# Substitutions at the interface of a minibinder and an Escherichia fimbrial protein

The starting design was a 90-residue minibinder, modelled with two strands, nearby loops and a helix set against a loop-rich surface of its target, a fimbrial protein from Escherichia. Nothing was measured in a laboratory: every structure and every outcome was a computed prediction.

Target sequence: PPPACSISGGQTIEVQFRDLIIDSIDGNYGRQKVDYELSCDSDVRDPEWNMTLSWTGTATSYNDSAIETDVPGFGIELQHDGQRFKLNEPLSINATDFSQKPKLEAVPVKAADAVLTDTTFSAYATLRVDYQ

Starting design: MSEEYREELKKVLKEATESWEVRPSENPDALAARVRFKGMEFNAYLWGYKDRDGKTLFEPSVDVWGPEADELERILERLLEKRGLYEPPR

Backbone model:
């Protein structure tokens, strides 16, 4: 049977977005790397095991790869390998070698009609690893 | 991005990698490339944006975490910074 695996030992991964320039928010600007760790309760690995990475949260109405923040019209998108990482859609990862793992980037996004002012914000999501 | 910036980014890739080939990108403000570094291949991205003064800067990234990938990213940051195209976060 596959080992039990977790993201960062089940601990909160904090991603800080400091001093964002609102007019620069364009889906490129303000990228923050999501520094997560993969760990399992044994070193046993099998290339036939299909391990996936996924994330959940409250999706925005304008971007199915972004979660809502507490600021209307302002969201946080995840990307992998230059592509949007849709909420609830699994990404296959290498179950046999954790020396390389997908780099996830969190990117500020906004609705086309958003009127944003300088304020603090927060958003919450869950990142998980599963065997299929 | 302008052709001038695009040529500067290619010089950075040439300095940082053993070889590189530009990949298609749907993002007009990003340069995407398949690169070879220390015998390994990575997808590298140079993401363009404007700072508060309207200056164009680039954030480098590599498609994976790993010792060689992380080293390459640091090299890209340093080379971009030397050209005035990258500023470390505060």
């Amino acid at each position: 049977p596959p080992p039990a695996c977790s993201i960062s030992g089940g601990q909160t991964i904090e991603v800080q977005f400091r001093d964002l320039i609102i007019d620069s928010i364009d889906g490129n600007y303000g990228r923050q790397k999501v520094d997560y760790e993969l760990s399992c309760d044994s070193d046993v690995r099998d290339p036939e095991w299909n391990m996936t990475l996924s994330w959940t949260g409250t999706a925005t109405s304008y971007n199915d790869s972004a979660i809502e923040t507490d600021v209307p019209g302002f969201g946080i998108e995840l990307q992998h390998d230059g592509q949007r990482f849709k909420l609830n859609e699994p990404l296959s990862i290498n179950a046999t070698d954790f020396s390389q793992k997908p780099k996830l980037e969190a990117v500020p996004v906004k609705a086309a009609d958003a009127v944003l002012t300088d304020t603090t914000f927060s958003a919450y999501a869950t990142l998980r690893v599963d065997y299929q | 991005m302008s052709e001038e910036y695009r040529e500067e980014l290619k010089k950075v890739l040439k300095e940082a990698t053993e070889s590189w080939e530009v990949r298609p990108s749907e993002n007009p403000d990003a340069l995407a490339a398949r690169v070879r570094f220390k015998g390994m291949e990575f997808n590298a991205y140079l993401w363009g944006y404007k700072d508060r003064d309207g200056k164009t800067l680039f954030e480098p990234s590599v498609d994976v975490w790993g010792p060689e990938a992380d080293e390459l990213e640091r090299i890209l940051e340093r080379l971009l910074e030397k050209r005035g195209l990258y500023e470390p976060p505060r």

On the binder's third strand, N43 and Y45 hydrogen-bonded to target D81, while W47 and Y49 lay against the target loop bearing N28, Y29 and R31. Beyond the fourth strand, binder D63 and W65 paired backbone to backbone with target K103 and K101. E73, on the binder's second helix, formed salt bridges with target K33 and K103. This design was the first running best.

## Round 1: W47K and V62A

Binder W47 rested on target N28, R31 and G82, and the backbone of binder V62, on the fourth strand, hydrogen-bonded to target K103. W47K and V62A were evaluated together for their effect on binding, and the prediction was strongly unfavorable.

The variant could not be placed reliably, and the starting design was kept. A lysine beside target R31 may have traded packing for repulsion, although the two substitutions were not separated.

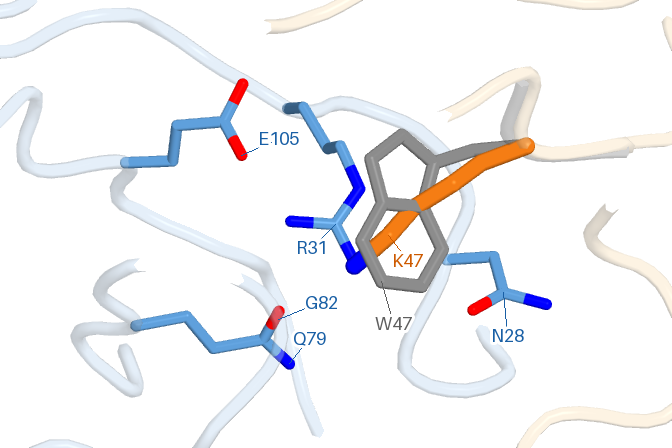
W47K laid onto the earlier pose, with the old side chain in gray, the new one in orange, and target residues including N28, R31 and G82 in blue. Dashes in these pictures mark polar contacts in a single prediction; some don't hold up in repeat predictions, and the text doesn't count them.

## Round 2: S61K and E77N

Binder S61, on the fourth strand, only grazed target E105, and E77, on the binder's second helix, had no lasting contact. For the variant with S61K and E77N, predicted binding strength shrank sharply.

The binder adopted a different pose, in which K61 hydrogen-bonded to target Q32 and binder N77 remained unengaged. The long lysine may not have fitted the original arrangement. Neither substitution was kept.

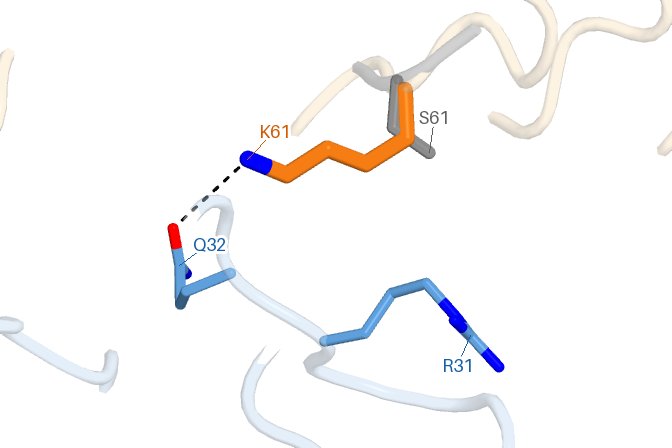
S61K near target R31 and Q32, with the old binder laid onto the new pose.

## Round 3: Y45K

Binder Y45 hydrogen-bonded to the side chain and backbone of target D81 and lay across target D81 and G82. Scoring Y45K suggested poorer binding than that of the running best, which stayed in place.

K45 kept the bond to the backbone of target D81 and gained a salt bridge to it, but the packing disappeared. An exposed charge pair often repays little of the cost of shedding water, which may explain the result.

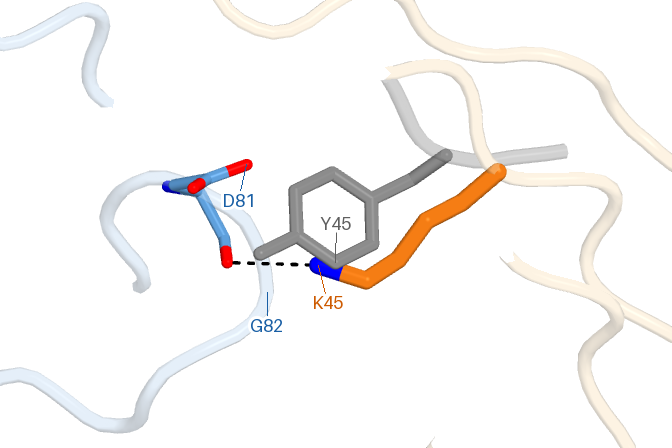
Y45K beside target D81 and G82.

## Round 4: W47I and R90Q

W47I replaced the tryptophan lying on target N28, R31 and G82, and R90Q changed the binder's last residue, which brushed target R18. The pair was evaluated for its effect on binding, and the computed call was favorable, making this the running best.

I47 still packed against target N28 and R31, whereas binder Q90 had no stable partner. Binder D29 gained a hydrogen bond to target N28 and binder E59 settled against target R31, although binder E73 came near the like charge of target E105. The compact isoleucine plausibly let its neighbors approach, but its share was not isolated.

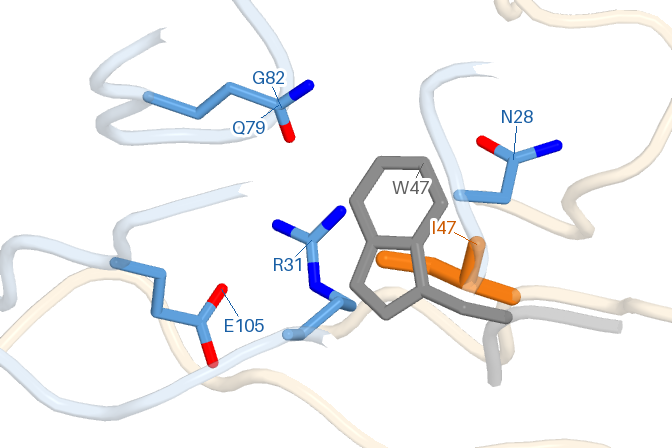
W47I among target N28, R31, Q79 and G82.

## Round 5: D63R and W65K

Besides pairing with the target backbone, binder loop residue D63 touched target D81, and binder W65 lay along target K33, K101 and K103. For the variant with D63R and W65K, modelled binding fell far below that of the running best.

No dependable pose emerged, and the pair was dropped. Although arginine might have complemented target D81, adding positive charge beside a cluster of target lysines probably caused repulsion.

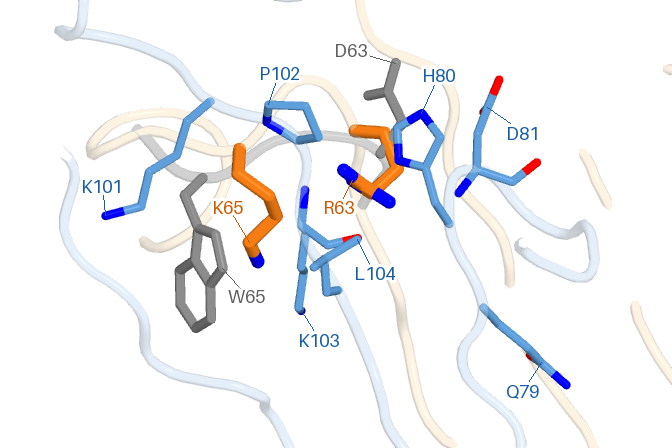
D63R and W65K laid onto the earlier pose, near target D81, K101 and K103.

## Round 6: Y45E

Y45E put an acid in place of the binder tyrosine that bonded to target D81 and covered target G82. Scoring it suggested much poorer binding, and the tyrosine stayed.

The position of the binder became uncertain. The likeliest cause was a carboxylate facing target D81 where a hydrogen-bond donor had been.

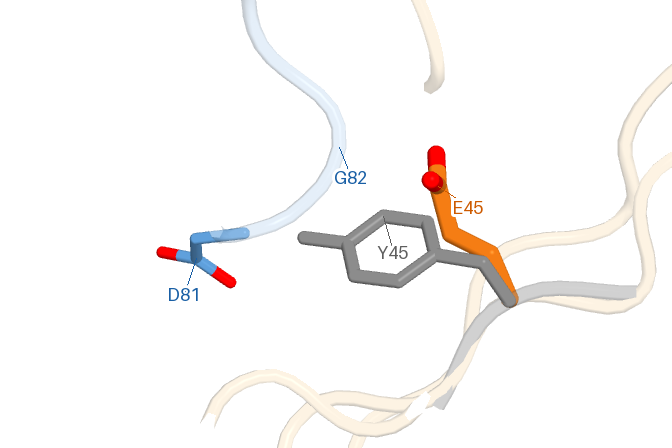
Y45E laid onto the earlier pose, beside target D81 and G82.

## Round 7: I47M

Binder I47 sat against target N28 and R31. I47M was evaluated for its effect on binding, and the prediction was heavily unfavorable, leaving the running best unchanged.

With no trustworthy pose, contacts could not explain the loss. Both residues are hydrophobic, so shape may have mattered: isoleucine branches near the backbone and suits a strand, whereas methionine is longer and more flexible.

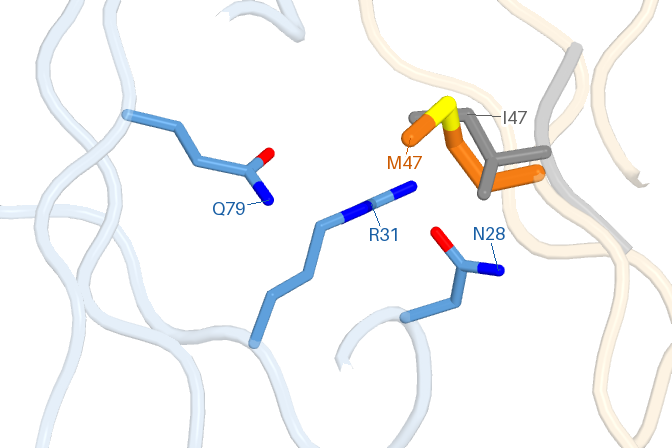
I47M near target N28, R31 and Q79.

## Round 8: G66S

Binder G66, in the loop after the fourth strand, made only glancing contact with target S99 and Q100. For the G66S variant, predicted binding strength grew, and it became the running best.

Binder S66 and V64 both now packed against target Q100. Binder E73 lost its salt bridge with target K33 but also its close approach to target E105. Serine may have helped by adding a little surface and restraining a loop that glycine had left flexible.

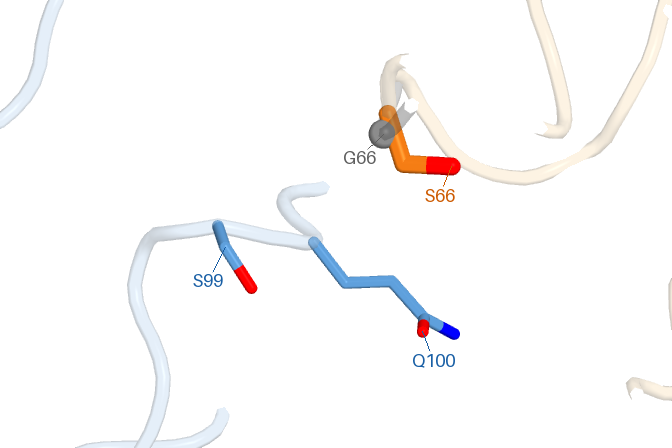
G66S beside target S99 and Q100.

## Round 9: S61R and V62W

In the running best, binder S61 hydrogen-bonded to target E105, and binder V62 lightly touched target K103. Scoring S61R with V62W suggested far poorer binding, so neither was retained.

The complex had no well-defined arrangement. Two bulky residues probably crowded the fourth strand. As in round 2, a long basic residue at position 61 accompanied a large loss, but it was never tested alone.

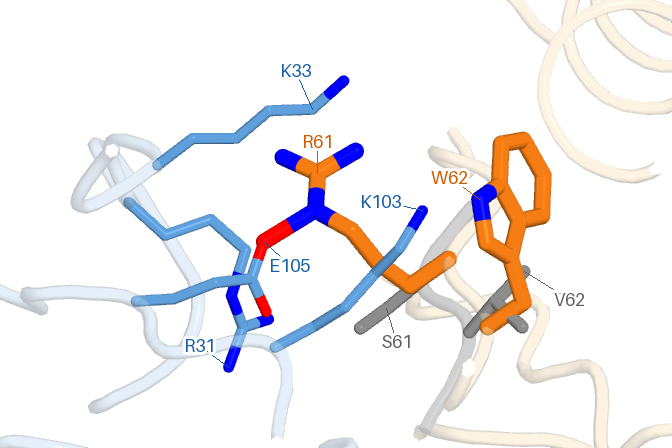
S61R and V62W near target R31, K33, K103 and E105.

## Round 10: Y45V

Y45V removed the binder ring that covered target D81 and G82, along with its hydrogen bonds. Its effect on binding was evaluated, and the computed call was neutral, so the running best stood.

V45 scarcely reached those residues, and the contacts of binder N43 with target D81 and binder S66 with target Q100 lapsed. In exchange, binder R23 formed a salt bridge with target D81, and binder V62 and E73 regained their bonds to target K103 and K33. These gains apparently offset the losses, suggesting that tyrosine was dispensable.

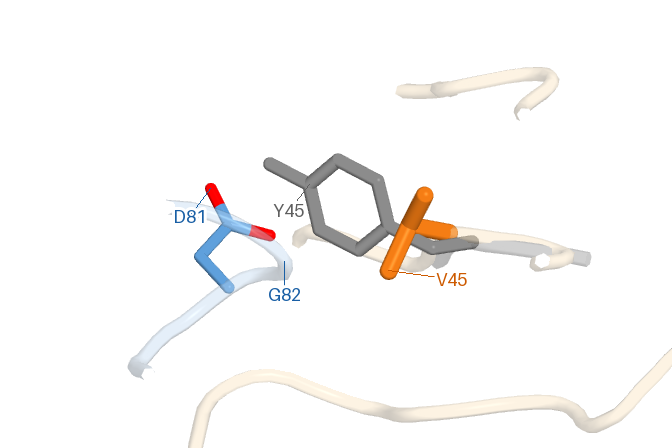
Y45V beside target D81 and G82.

## Round 11: Y45H and W65Q

Binder Y45 still engaged target D81 and G82, while binder W65 lay on target K101 and K103. For the variant with Y45H and W65Q, expected binding strength rose, and both were carried forward.

H45 preserved the packing without tyrosine's hydrogen bonds, and target D81 gained a salt bridge from binder R23 and packing from binder N43. Binder Q65 kept the lysine contacts and the backbone pairing, and added a hydrogen bond to target D35. The smaller ring may have admitted R23, as valine seemed to, but either substitution could have supplied the gain.

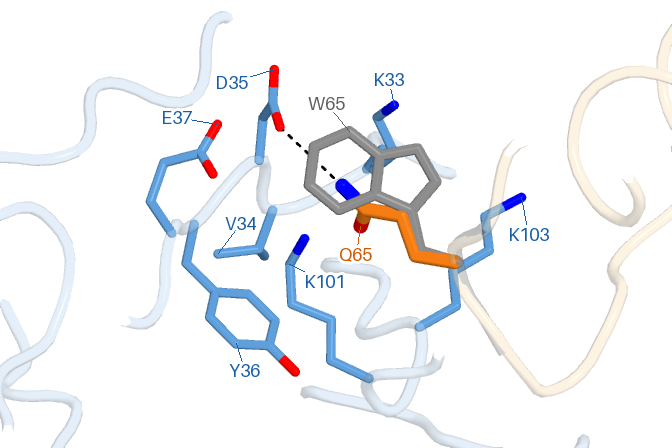
W65Q among target K33, D35, K101 and K103.

## Round 12: H45F and E59M

Binder H45 covered target D81 and G82, and binder E59, on the fourth strand, leaned on target R31. Scoring H45F with E59M suggested poorer binding, and the pair was set aside.

Both new residues kept that packing, and binder Q65 and D70 gained contacts with target K33. However, target D81 lost its salt bridge with binder R23 and its packing with binder N43. The cost may have come from this disturbance or from removing a negative charge beside target R31.

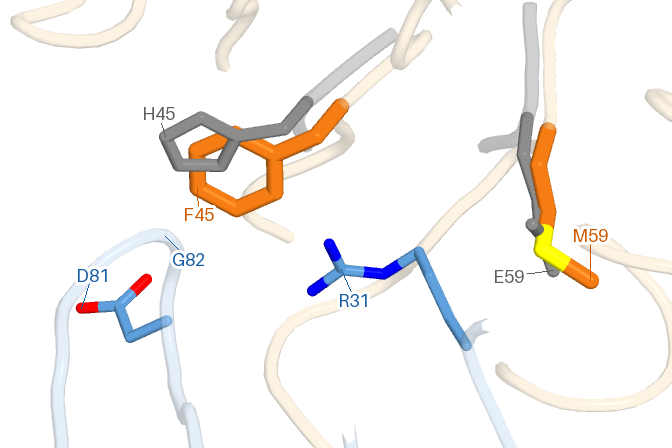
H45F and E59M near target R31, D81 and G82.

## Round 13: R23I and Q65A

Binder loop residue R23 was paired with target D81, and binder Q65 contacted target D35, K101 and K103. R23I and Q65A were evaluated jointly, and the predicted effect on binding was very unfavorable.

No reliable pose was found, and the running best was unchanged. Neither new side chain could supply the polar interaction of its predecessor, so two parts of the interface were probably weakened at once.

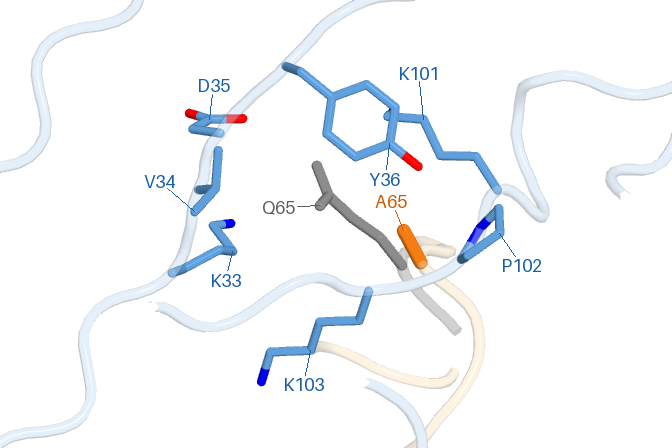
Q65A laid onto the earlier pose, near target D35, K101 and K103.

## Round 14: V64L

Binder V64 lay between the two backbone-paired loop residues and packed against target Q100. For the V64L variant, computed binding strength dropped steeply, and valine was retained.

The pose shifted, placing L64 against target R31, Q32 and E105. Binder R23 lost its salt bridge, and target K103 lost its backbone pairing with binder D63 and its packing with binder E73. The original pose apparently could not accommodate a slightly longer, differently branched side chain.

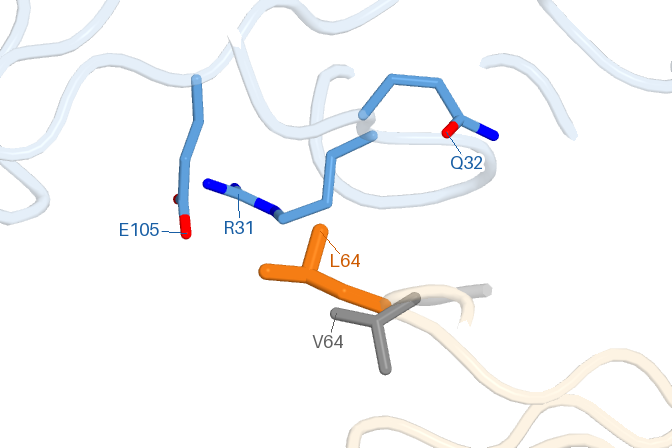
V64L near target R31, Q32 and E105, with the old binder laid onto the new pose.

## Round 15: D63A

Binder D63 paired with the backbone of target K103 and touched target D81 despite their shared charge. Scoring D63A suggested much weaker binding, so the aspartate remained.

The variant could not be positioned with confidence. The contacts did not readily explain this, since alanine removes the repulsion and can make the same backbone bond. Aspartate may have held the loop in the shape needed for pairing.

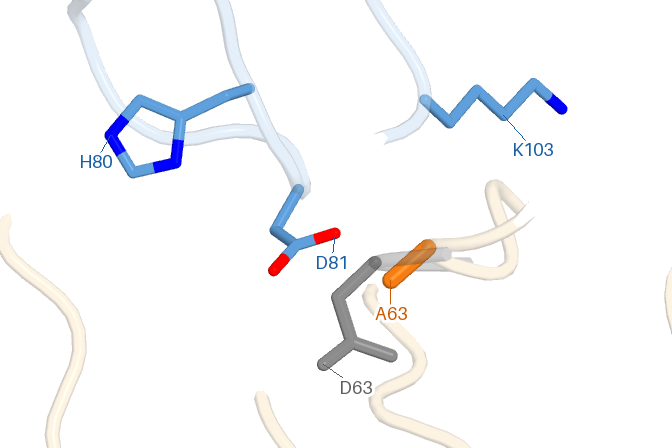
D63A near target H80, D81 and K103.

## Round 16: M40K and N43Y

On the binder's third strand, M40 skimmed target Q100, and N43 both touched and hydrogen-bonded to target D81. M40K and N43Y were evaluated for their effect on binding, and the prediction was strongly unfavorable.

K40 made no persistent contact, and Y43 hardly met target D81, which also lost its contacts with binder R23 and H45. The bulky tyrosine may have disrupted this cluster, though a contribution from K40 could not be excluded. Both substitutions were discarded.

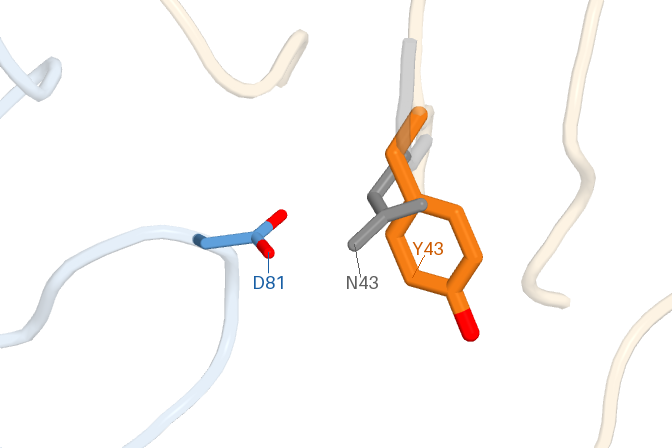
N43Y beside target D81.

## Round 17: Y49S and Q65F

Binder Y49, on the third strand, rested on target Y29, while binder Q65 bonded to target D35 and lay along target K101 and K103. For the variant with Y49S and Q65F, predicted binding strength persisted at about the same level, and the running best was kept.

S49 packed against target N28 and Y29. Binder F65 lost the bond to target D35 but kept the backbone pairing and lysine contacts, spreading onto target K33, V34 and Y36. Binder E73 regained its salt bridge with target K33, while binder D29 neared the like charge of target D26. Broader packing may have balanced the lost hydrogen bond.

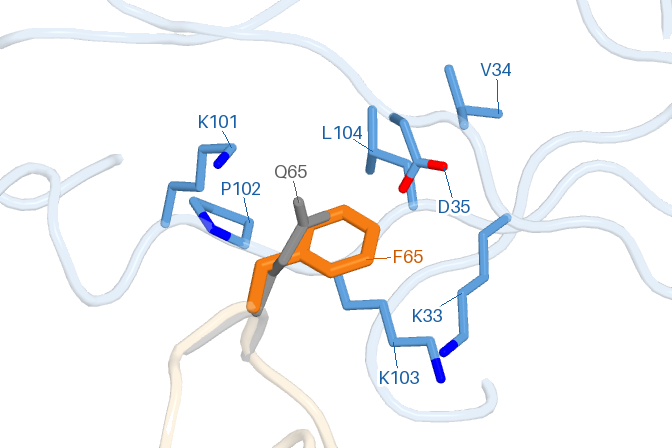
Q65F among target K33, V34, D35, K101 and K103.

## Round 18: Q65S and E73D

Q65S shortened the binder residue spanning target D35, K101 and K103, and E73D shortened the helix residue that touched and formed a salt bridge with target K103. Scoring the pair suggested far poorer binding, and it was not adopted.

No credible pose resulted. Because polarity and charge were preserved, lost reach at one or both positions was the likely cause.

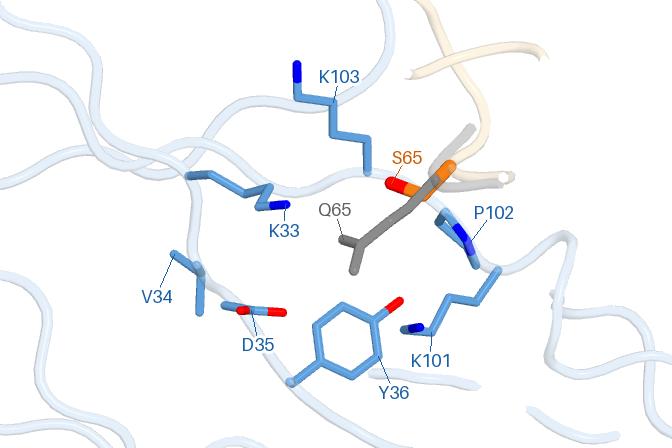
Q65S laid onto the earlier pose, near target D35, K101 and K103.

## The final design and what the target wants

The best design overall came from round 11 and carried Y45H, W47I, W65Q, G66S and R90Q. It was predicted to bind far better than the start, with a confidently modelled interface.

Final design: MSEEYREELKKVLKEATESWEVRPSENPDALAARVRFKGMEFNAHLIGYKDRDGKTLFEPSVDVQSPEADELERILERLLEKRGLYEPPQ

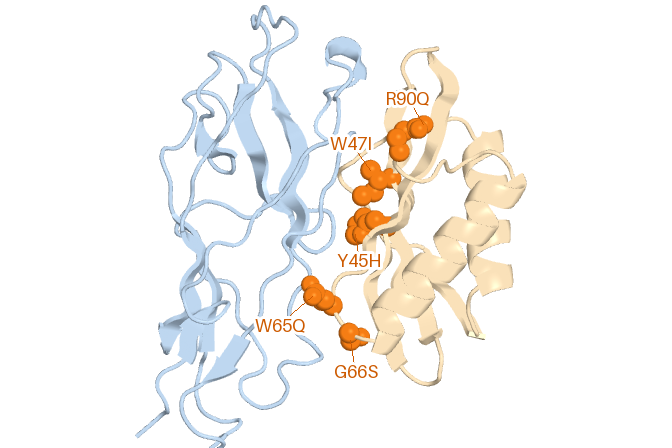
The whole final complex, with the target in pale blue, the binder in pale orange, and side chains that differ from the start as orange spheres.

Around target D81, the predictions favor a polar cluster of binder R23, N43 and H45. Tyrosine and valine were also tolerated at position 45, whereas lysine and especially glutamate were disfavored. Against target N28 and R31, they favor a compact, branched hydrophobic residue, binder I47, supported by binder N27, D29 and E59.

Along target Q100 to K103, they favor a backbone-paired binder loop with aspartate at 63, valine at 64 and serine rather than glycine at 66, flanked by binder S61 and E73. Position 65 appears to need enough length to lie along the target lysines, as glutamine and the aromatic residues did.

The clearest things to avoid in the binder, according to single substitutions, are charge at 45, methionine at 47, alanine at 63 and leucine at 64. Less certainly, because the changes came in pairs, the predictions also disfavor bulk at 43, 61 and 62, positive charge at 47, 63 and 65, and short side chains at 65 and 73.